# A helical minibinder against a Nocardia LapA family protein

The site on this LapA family protein from Nocardia combines helices rich in leucine, isoleucine and methionine with a proline-rich loop. A binder has to cover that uneven, oily surface while accommodating the polar groups scattered across it. The starting design approached it with two helices in a 74-residue chain.

Target sequence: MTWLTGDLVQSIGIALATVIGAVTAWQGRRIAELQRRVAELEEQMADERGKFRSAVRVIRSMRRYIGDLCDAMSRAGLVPPPSPVEIPAELEEEI

Starting binder: MSKKKKKIIKILLELLKELLEKIKIYNKIIKKSLKSVKKDDEEDDAVKIIINALTENAKNFEKLVSEILKSFKN

The two are predicted to dock like this:
């Protein structure tokens, strides 16, 4: 049991570093894009369709990230949290 | 805007908030697990990096959610 502790940390570290690195880069680009879009549209009527699609993209990324964390925990032998949030039927076509 | 479209947007914003809360729960569990494990110096340094990255990623998602919520307030 004790010698497995170092393996558990390494397993979690490798899986999380891979996921976190990819997500961090995407997050930085997405944050900058959203801030730019907000600045450009302040004088205009907001495009409701554009706002909706921006939100859907963030939802997709968050769901993927949660799934990746869950998979990393399982590979490392940790018990994942309860099942992820269900997508409401009204949104199934959009996500 | 129609009542149906307003309902769909409300559900969308609720989903965003629920996913953000879920990410915070995952972070809490992973951080506890990493901190409870006996570590050598190299592993301790790696754990610190991972914990900082988890914290920053949650802050970034929180910022994305906040900006989306603000964009729908008007």
């Amino acid at each position: 049991m004790t010698w497995l502790t170092g393996d558990l940390v390494q397993s979690i570290g490798i899986a999380l570093a891979t996921v976190i690195g990819a997500v961090t880069a995407w997050q930085g680009r997405r944050i900058a894009e959203l801030q730019r879009r907000v600045a450009e549209l302040e004088e205009q009527m907001a495009d409701e369709r554009g706002k909706f699609r921006s939100a859907v993209r963030v939802i997709r990324s968050m769901r993927r990230y949660i799934g990746d964390l869950c998979d990393a925990m399982s590979r490392a032998g940790l018990v994942p949290p309860p099942s992820p949030v269900e997508i409401p039927a009204e949104l199934e076509e959009e996500i | 805007m129609s009542k149906k479209k307003k309902k769909i947007i409300k559900i969308l914003l609720e989903l965003l908030k629920e996913l953000l809360e879920k990410i915070k729960i995952y972070n809490k569990i992973i951080k506890k697990s990493l901190k409870s494990v006996k570590k050598d110096d190299e592993e301790d340094d790696a754990v610190k990096i991972i914990i900082n990255a988890l914290t920053e990623n949650a802050k970034n998602f929180e910022k994305l959610v906040s900006e989306i919520l603000k964009s729908f307030k008007n």

All structures and outcomes here were computed, and none was tested experimentally. Each trial mutated the incumbent, the best binder up to that point, and was compared with it.

## Contacts along the target's helices

Trial 1 combined Y26V in the first helix with N57L in the second, and was predicted to be severely damaging. No reliable pose emerged. Binder Y26 had lain against target I66, L69, C70, M73 and P81, while binder N57 had hydrogen-bonded to target T24, Q27 and Y65. Valine may have been too short and leucine could not make those bonds, but the trial did not separate these effects.

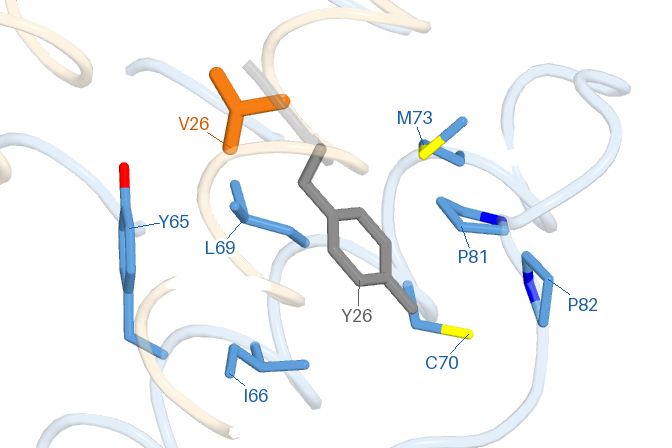
Y26V overlaid on the earlier pose near target I66, L69, C70, M73 and P81, with the old side chain gray, the new one orange and target residues blue. In every panel, a dashed line is a polar contact in that particular model; the text goes by what most predictions agree on, which may be fewer bonds.

In trial 2, I68K was predicted to destabilize the complex greatly. The isoleucine, near the end of the second helix, had rested on target A55 and V58. The variant could not be placed with confidence, plausibly because a charged amine is costly to bury against nonpolar side chains.

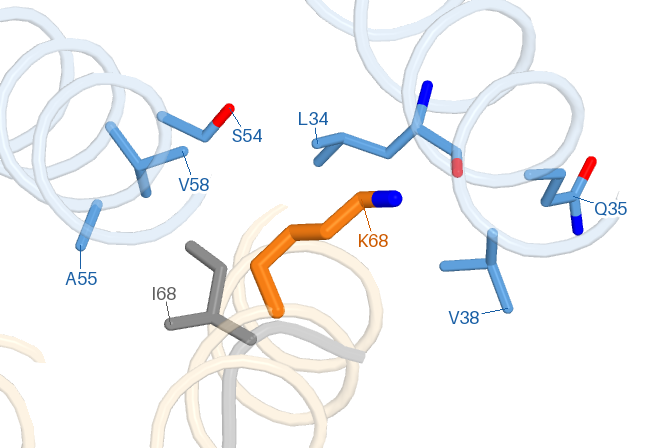
I68K overlaid on the earlier pose, near target S54, A55 and V58.

A53Q, in trial 3, was predicted to be advantageous and became the incumbent. The alanine in the second helix had touched target I20, whereas glutamine lay against target T24 and hydrogen-bonded to it. A longer, polar side chain probably suited the threonine hydroxyl. Binder L34 also picked up target L16 and A17.

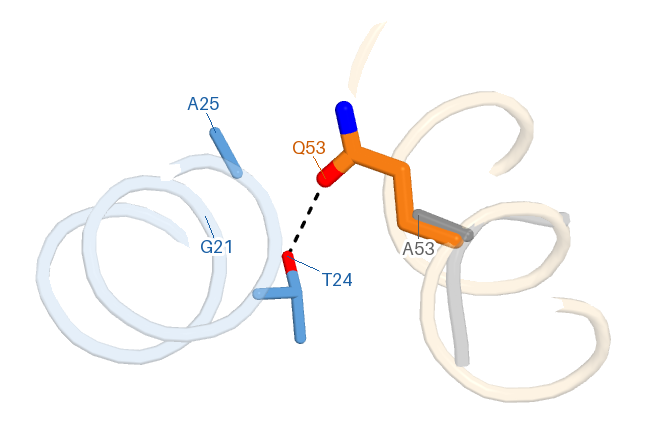
A53Q beside target G21, T24 and A25, with the old binder superposed on the new pose.

## The first helix and its neighbors

Trial 4 paired L12I with K22Y, which was predicted to be highly damaging. Isoleucine kept target F52 and L91 but lost the leucine's contacts with A55 and I59. Tyrosine, like the lysine before it, met target I66 and hydrogen-bonded to the loop backbone, and it extended to P81. Poorer filling at position 12 was one possible cause.

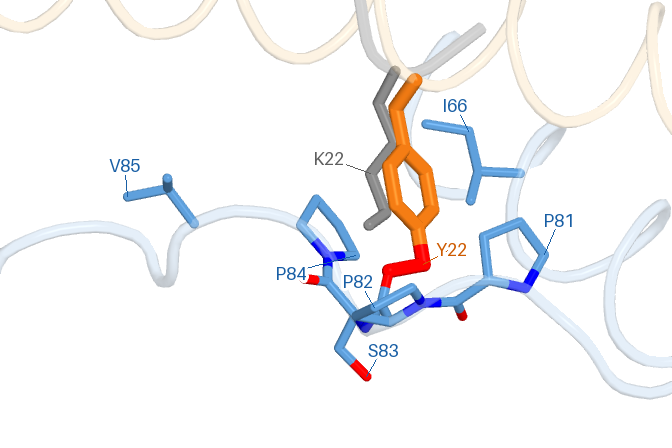
K22Y beside target I66 and the loop from P81 to V85.

For L16Y with L19M, trial 5 predicted a large destabilization. Methionine retained the old leucine's partners, target I59, M62, R63, I66 and V85. Tyrosine kept target V58 and I59, added A55 and M62, and hydrogen-bonded to the A55 backbone. Farther along, binder I23 and I30 lost target M62 and L69, respectively, so the bulky ring may have disturbed how the helix sat.

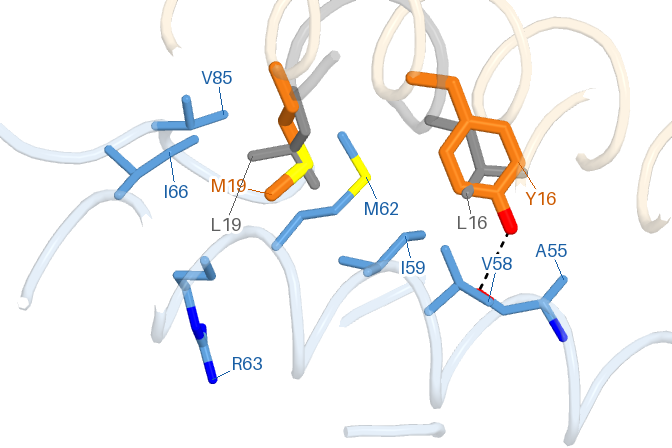
L16Y and L19M among target A55, V58, I59, M62, R63, I66 and V85.

Trial 6 introduced L12F and L64F, and the predicted damage was severe. Binder L12 had sat among target F52, A55, I59 and L91, and binder L64, in the second helix, among target L34, Q35, V38 and V58. The resulting pose was too uncertain to interpret, although either ring could have overfilled a space suited to leucine.

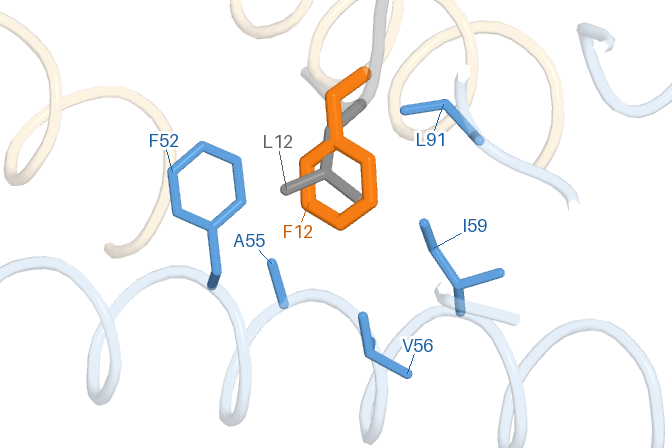
L12F near target F52, A55, V56, I59 and L91.

I23L and I30L, in trial 7, were predicted to be tolerated, with no real gain, and were not kept. Position 23 held target Y65 and I66 but gave up M62. Position 30 added target L16 to I20, L69 and M73. These nonpolar surfaces apparently accepted either branching pattern.

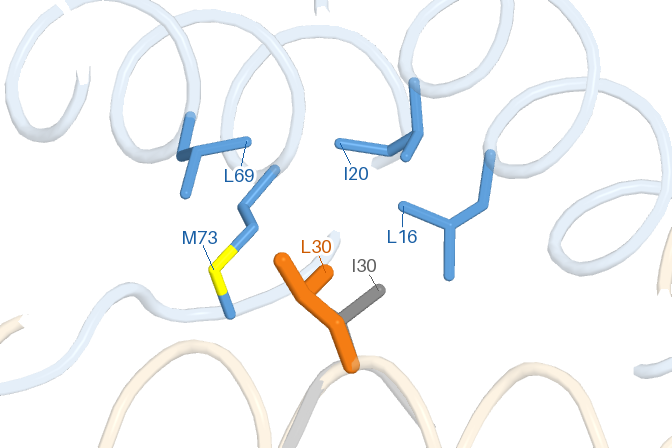
I30L among target L16, I20, L69 and M73.

Trial 8 combined K22Y with Y26L and was predicted to stabilize the complex, so both were carried forward. Y22 lay against target I66, S83 and P84, exchanging the lysine's backbone hydrogen bonds at P82 and S83 for a bond at P81. L26 retained the old tyrosine's contacts with target L69, C70, M73 and P81, and binder I29 gained M73. The smaller leucine may have made room for a ring one helical turn away. The different result in trial 4 could therefore have reflected either L12I or crowding between neighboring tyrosines.

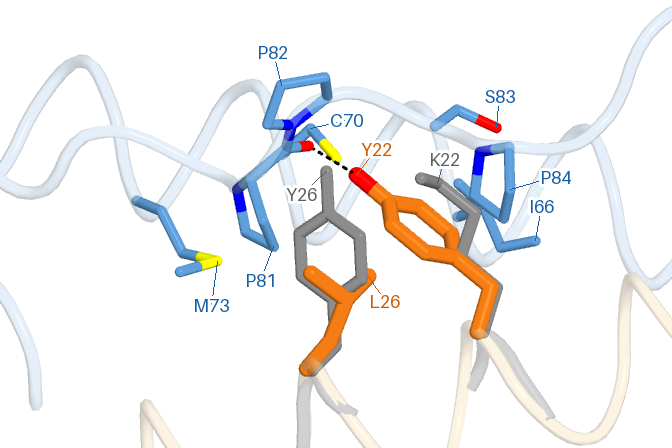
K22Y and Y26L against target I66, C70, M73 and P81 to P84.

In trial 9, L12F with F72Y was predicted to be strongly damaging. F12 kept the leucine's partners and added target V56, while Y72, at the binder's C-terminal end, stayed on target K51 and gained a hydrogen bond to the F52 backbone. These contacts did not explain the result. Every variant altered at position 12 had fared badly, suggesting a requirement for leucine's shape, though each carried a second mutation.

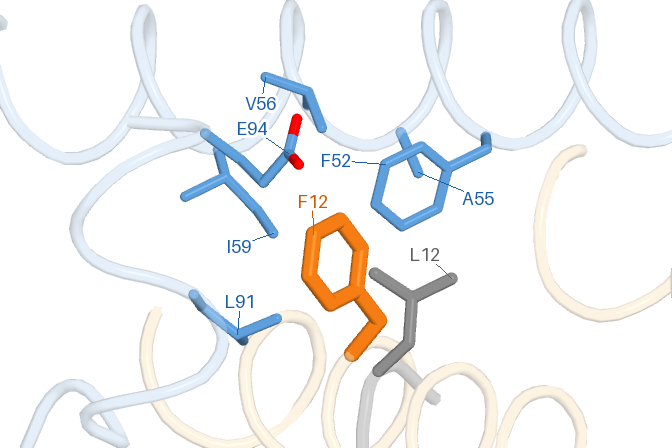
L12F surrounded by target F52, A55, V56, I59, L91 and E94.

## The second helix

F61Y, in trial 10, was predicted to be neutral and was set aside. The ring remained against target I31, S61, M62 and Y65, and new hydrogen bonds formed with S61. These perhaps only repaid the cost of removing water from the hydroxyl.

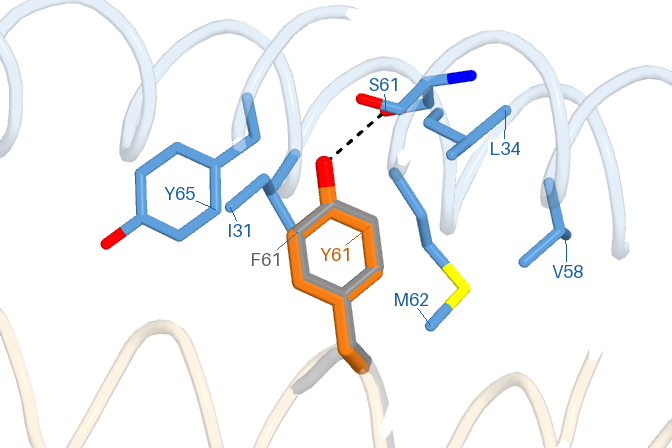
F61Y among target I31, L34, V58, S61, M62 and Y65.

Trial 11 tested D41E, which left predicted stability essentially unchanged and was not adopted. Neither acid, at the start of the second helix, made lasting contact with the target.

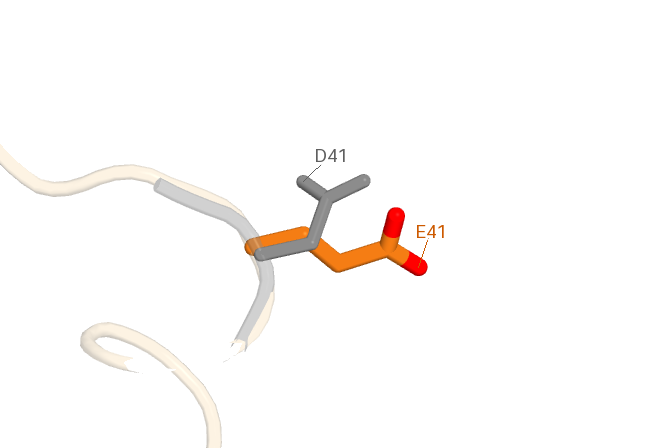
D41E, with no target residue near enough to be drawn.

Trial 12 made Q53L, and the complex was predicted to be destabilized. Leucine lost the hydrogen bond to target T24 and rested on I20, as the original alanine had. This supported the inference that glutamine's polar amide mattered more than its size.

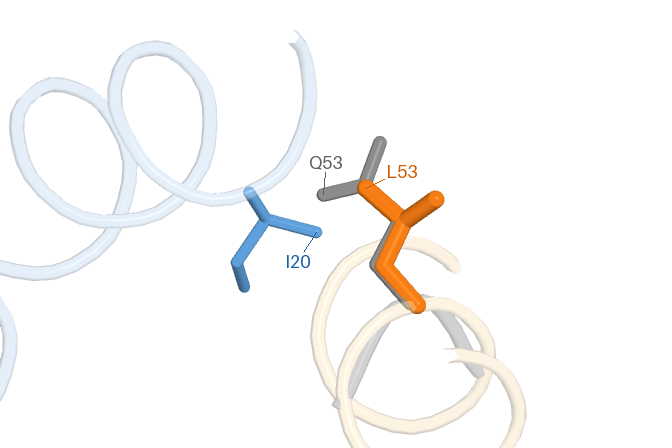
Q53L near target I20, with the old binder superposed on the new pose.

## The target's loop and the flanking helices

I11V with Y22F, in trial 13, was predicted to be tolerated but did not displace the incumbent. Valine kept the isoleucine's contacts with target P88 and L91. Phenylalanine covered target I66, P81, S83 and P84 without the backbone hydrogen bond, suggesting that the ring supplied most of what tyrosine offered.

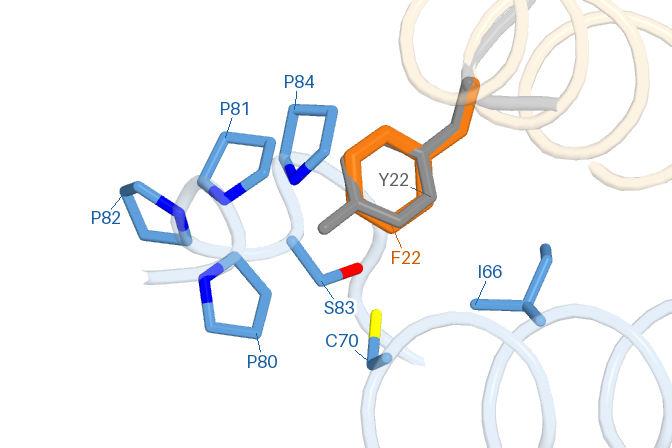
Y22F beside target I66, C70 and the loop from P80 to P84.

Trial 14 joined I11K to D41E, a pair predicted to be advantageous, and both entered the incumbent. Lysine, early in the first helix, gave up target L91, kept P88 and formed a salt bridge with E90. E41 again had no steady partner. Because D41E alone had been neutral on the same incumbent, the gain probably came from I11K, whose hydrocarbon stem could lie on the proline while its amine reached the acid.

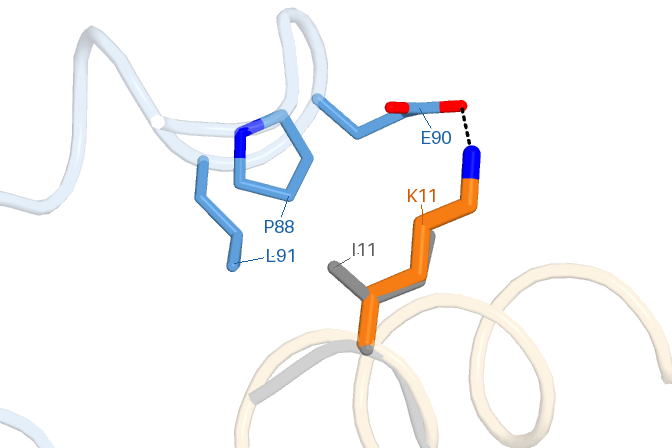
I11K beside target P88, E90 and L91.

Trial 15, I30A with N57L, was predicted to have little effect and was not retained. Alanine lost the isoleucine's contacts with target I20, L69 and M73. Leucine stayed on target Y65 but lacked the asparagine's hydrogen bonds to Y65 and the T24 backbone. Binder N27 acquired a hydrogen bond to Y65, which may have compensated. This made Y26V the likelier cause of the damage in trial 1, although the background had since changed.

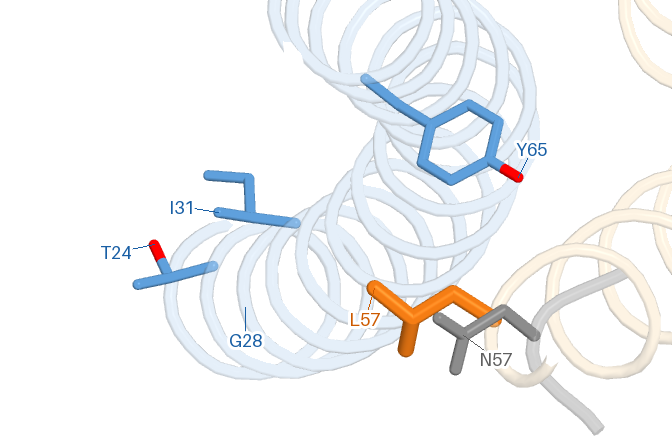
N57L near target T24, G28, I31 and Y65.

In trial 16, S36N and I68M were predicted to be tolerated without benefit, leaving the incumbent in place. Position 36, at the end of the first helix, had no stable target contact with either residue. Methionine kept target A55 and V58 and added S54. Unlike lysine, it preserved the nonpolar character that this patch seemed to need.

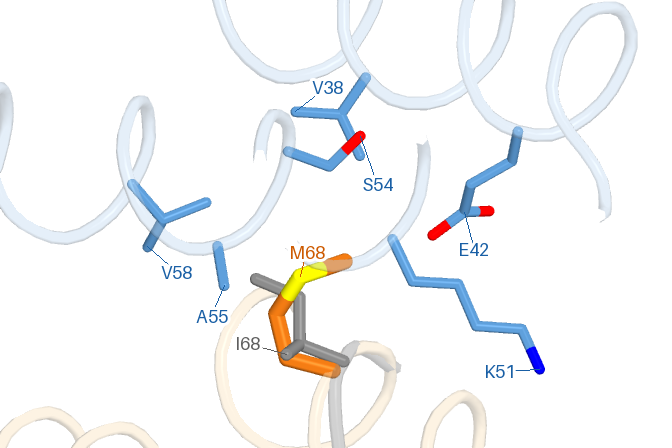
I68M near target V38, E42, K51, S54, A55 and V58.

## The complete interface

The best design came from trial 14 and carried I11K, K22Y, Y26L, D41E and A53Q. It was predicted to form a far more favorable complex than the starting binder, with a confidently modelled interface.

Final binder: MSKKKKKIIKKLLELLKELLEYIKILNKIIKKSLKSVKKDEEEDDAVKIIINQLTENAKNFEKLVSEILKSFKN

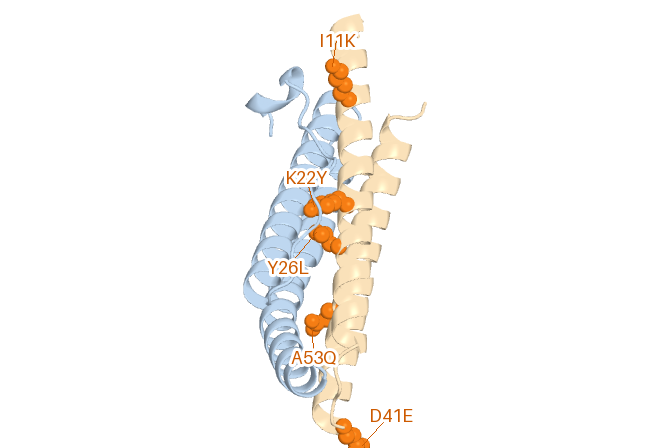
The final complex, with the target pale blue, the binder pale orange and side chains that differ from the start as orange spheres.

The predictions favored a nonpolar core. Binder L12, L15, L16, L19 and I23 covered the target helix from F52 to I66, with F61, L64 and I68 contributing from the second helix. Beside the proline-rich loop, the preferred arrangement was an aromatic ring at binder position 22 with leucine at 26. Polar side chains were favored where they met a specific partner: glutamine at 53 for target T24 and lysine at 11 for target E90. Binder positions 30, 36, 41 and 57 appeared more permissive, and position 61 accepted either phenylalanine or tyrosine.

The predictions argued against lysine at binder position 68 and leucine at 53. On the less direct evidence of paired mutations, they also disfavored replacing L12, shortening position 26 to valine and placing large rings at 16 or 64. Extra contacts or hydrogen bonds alone did not ensure a more stable predicted complex.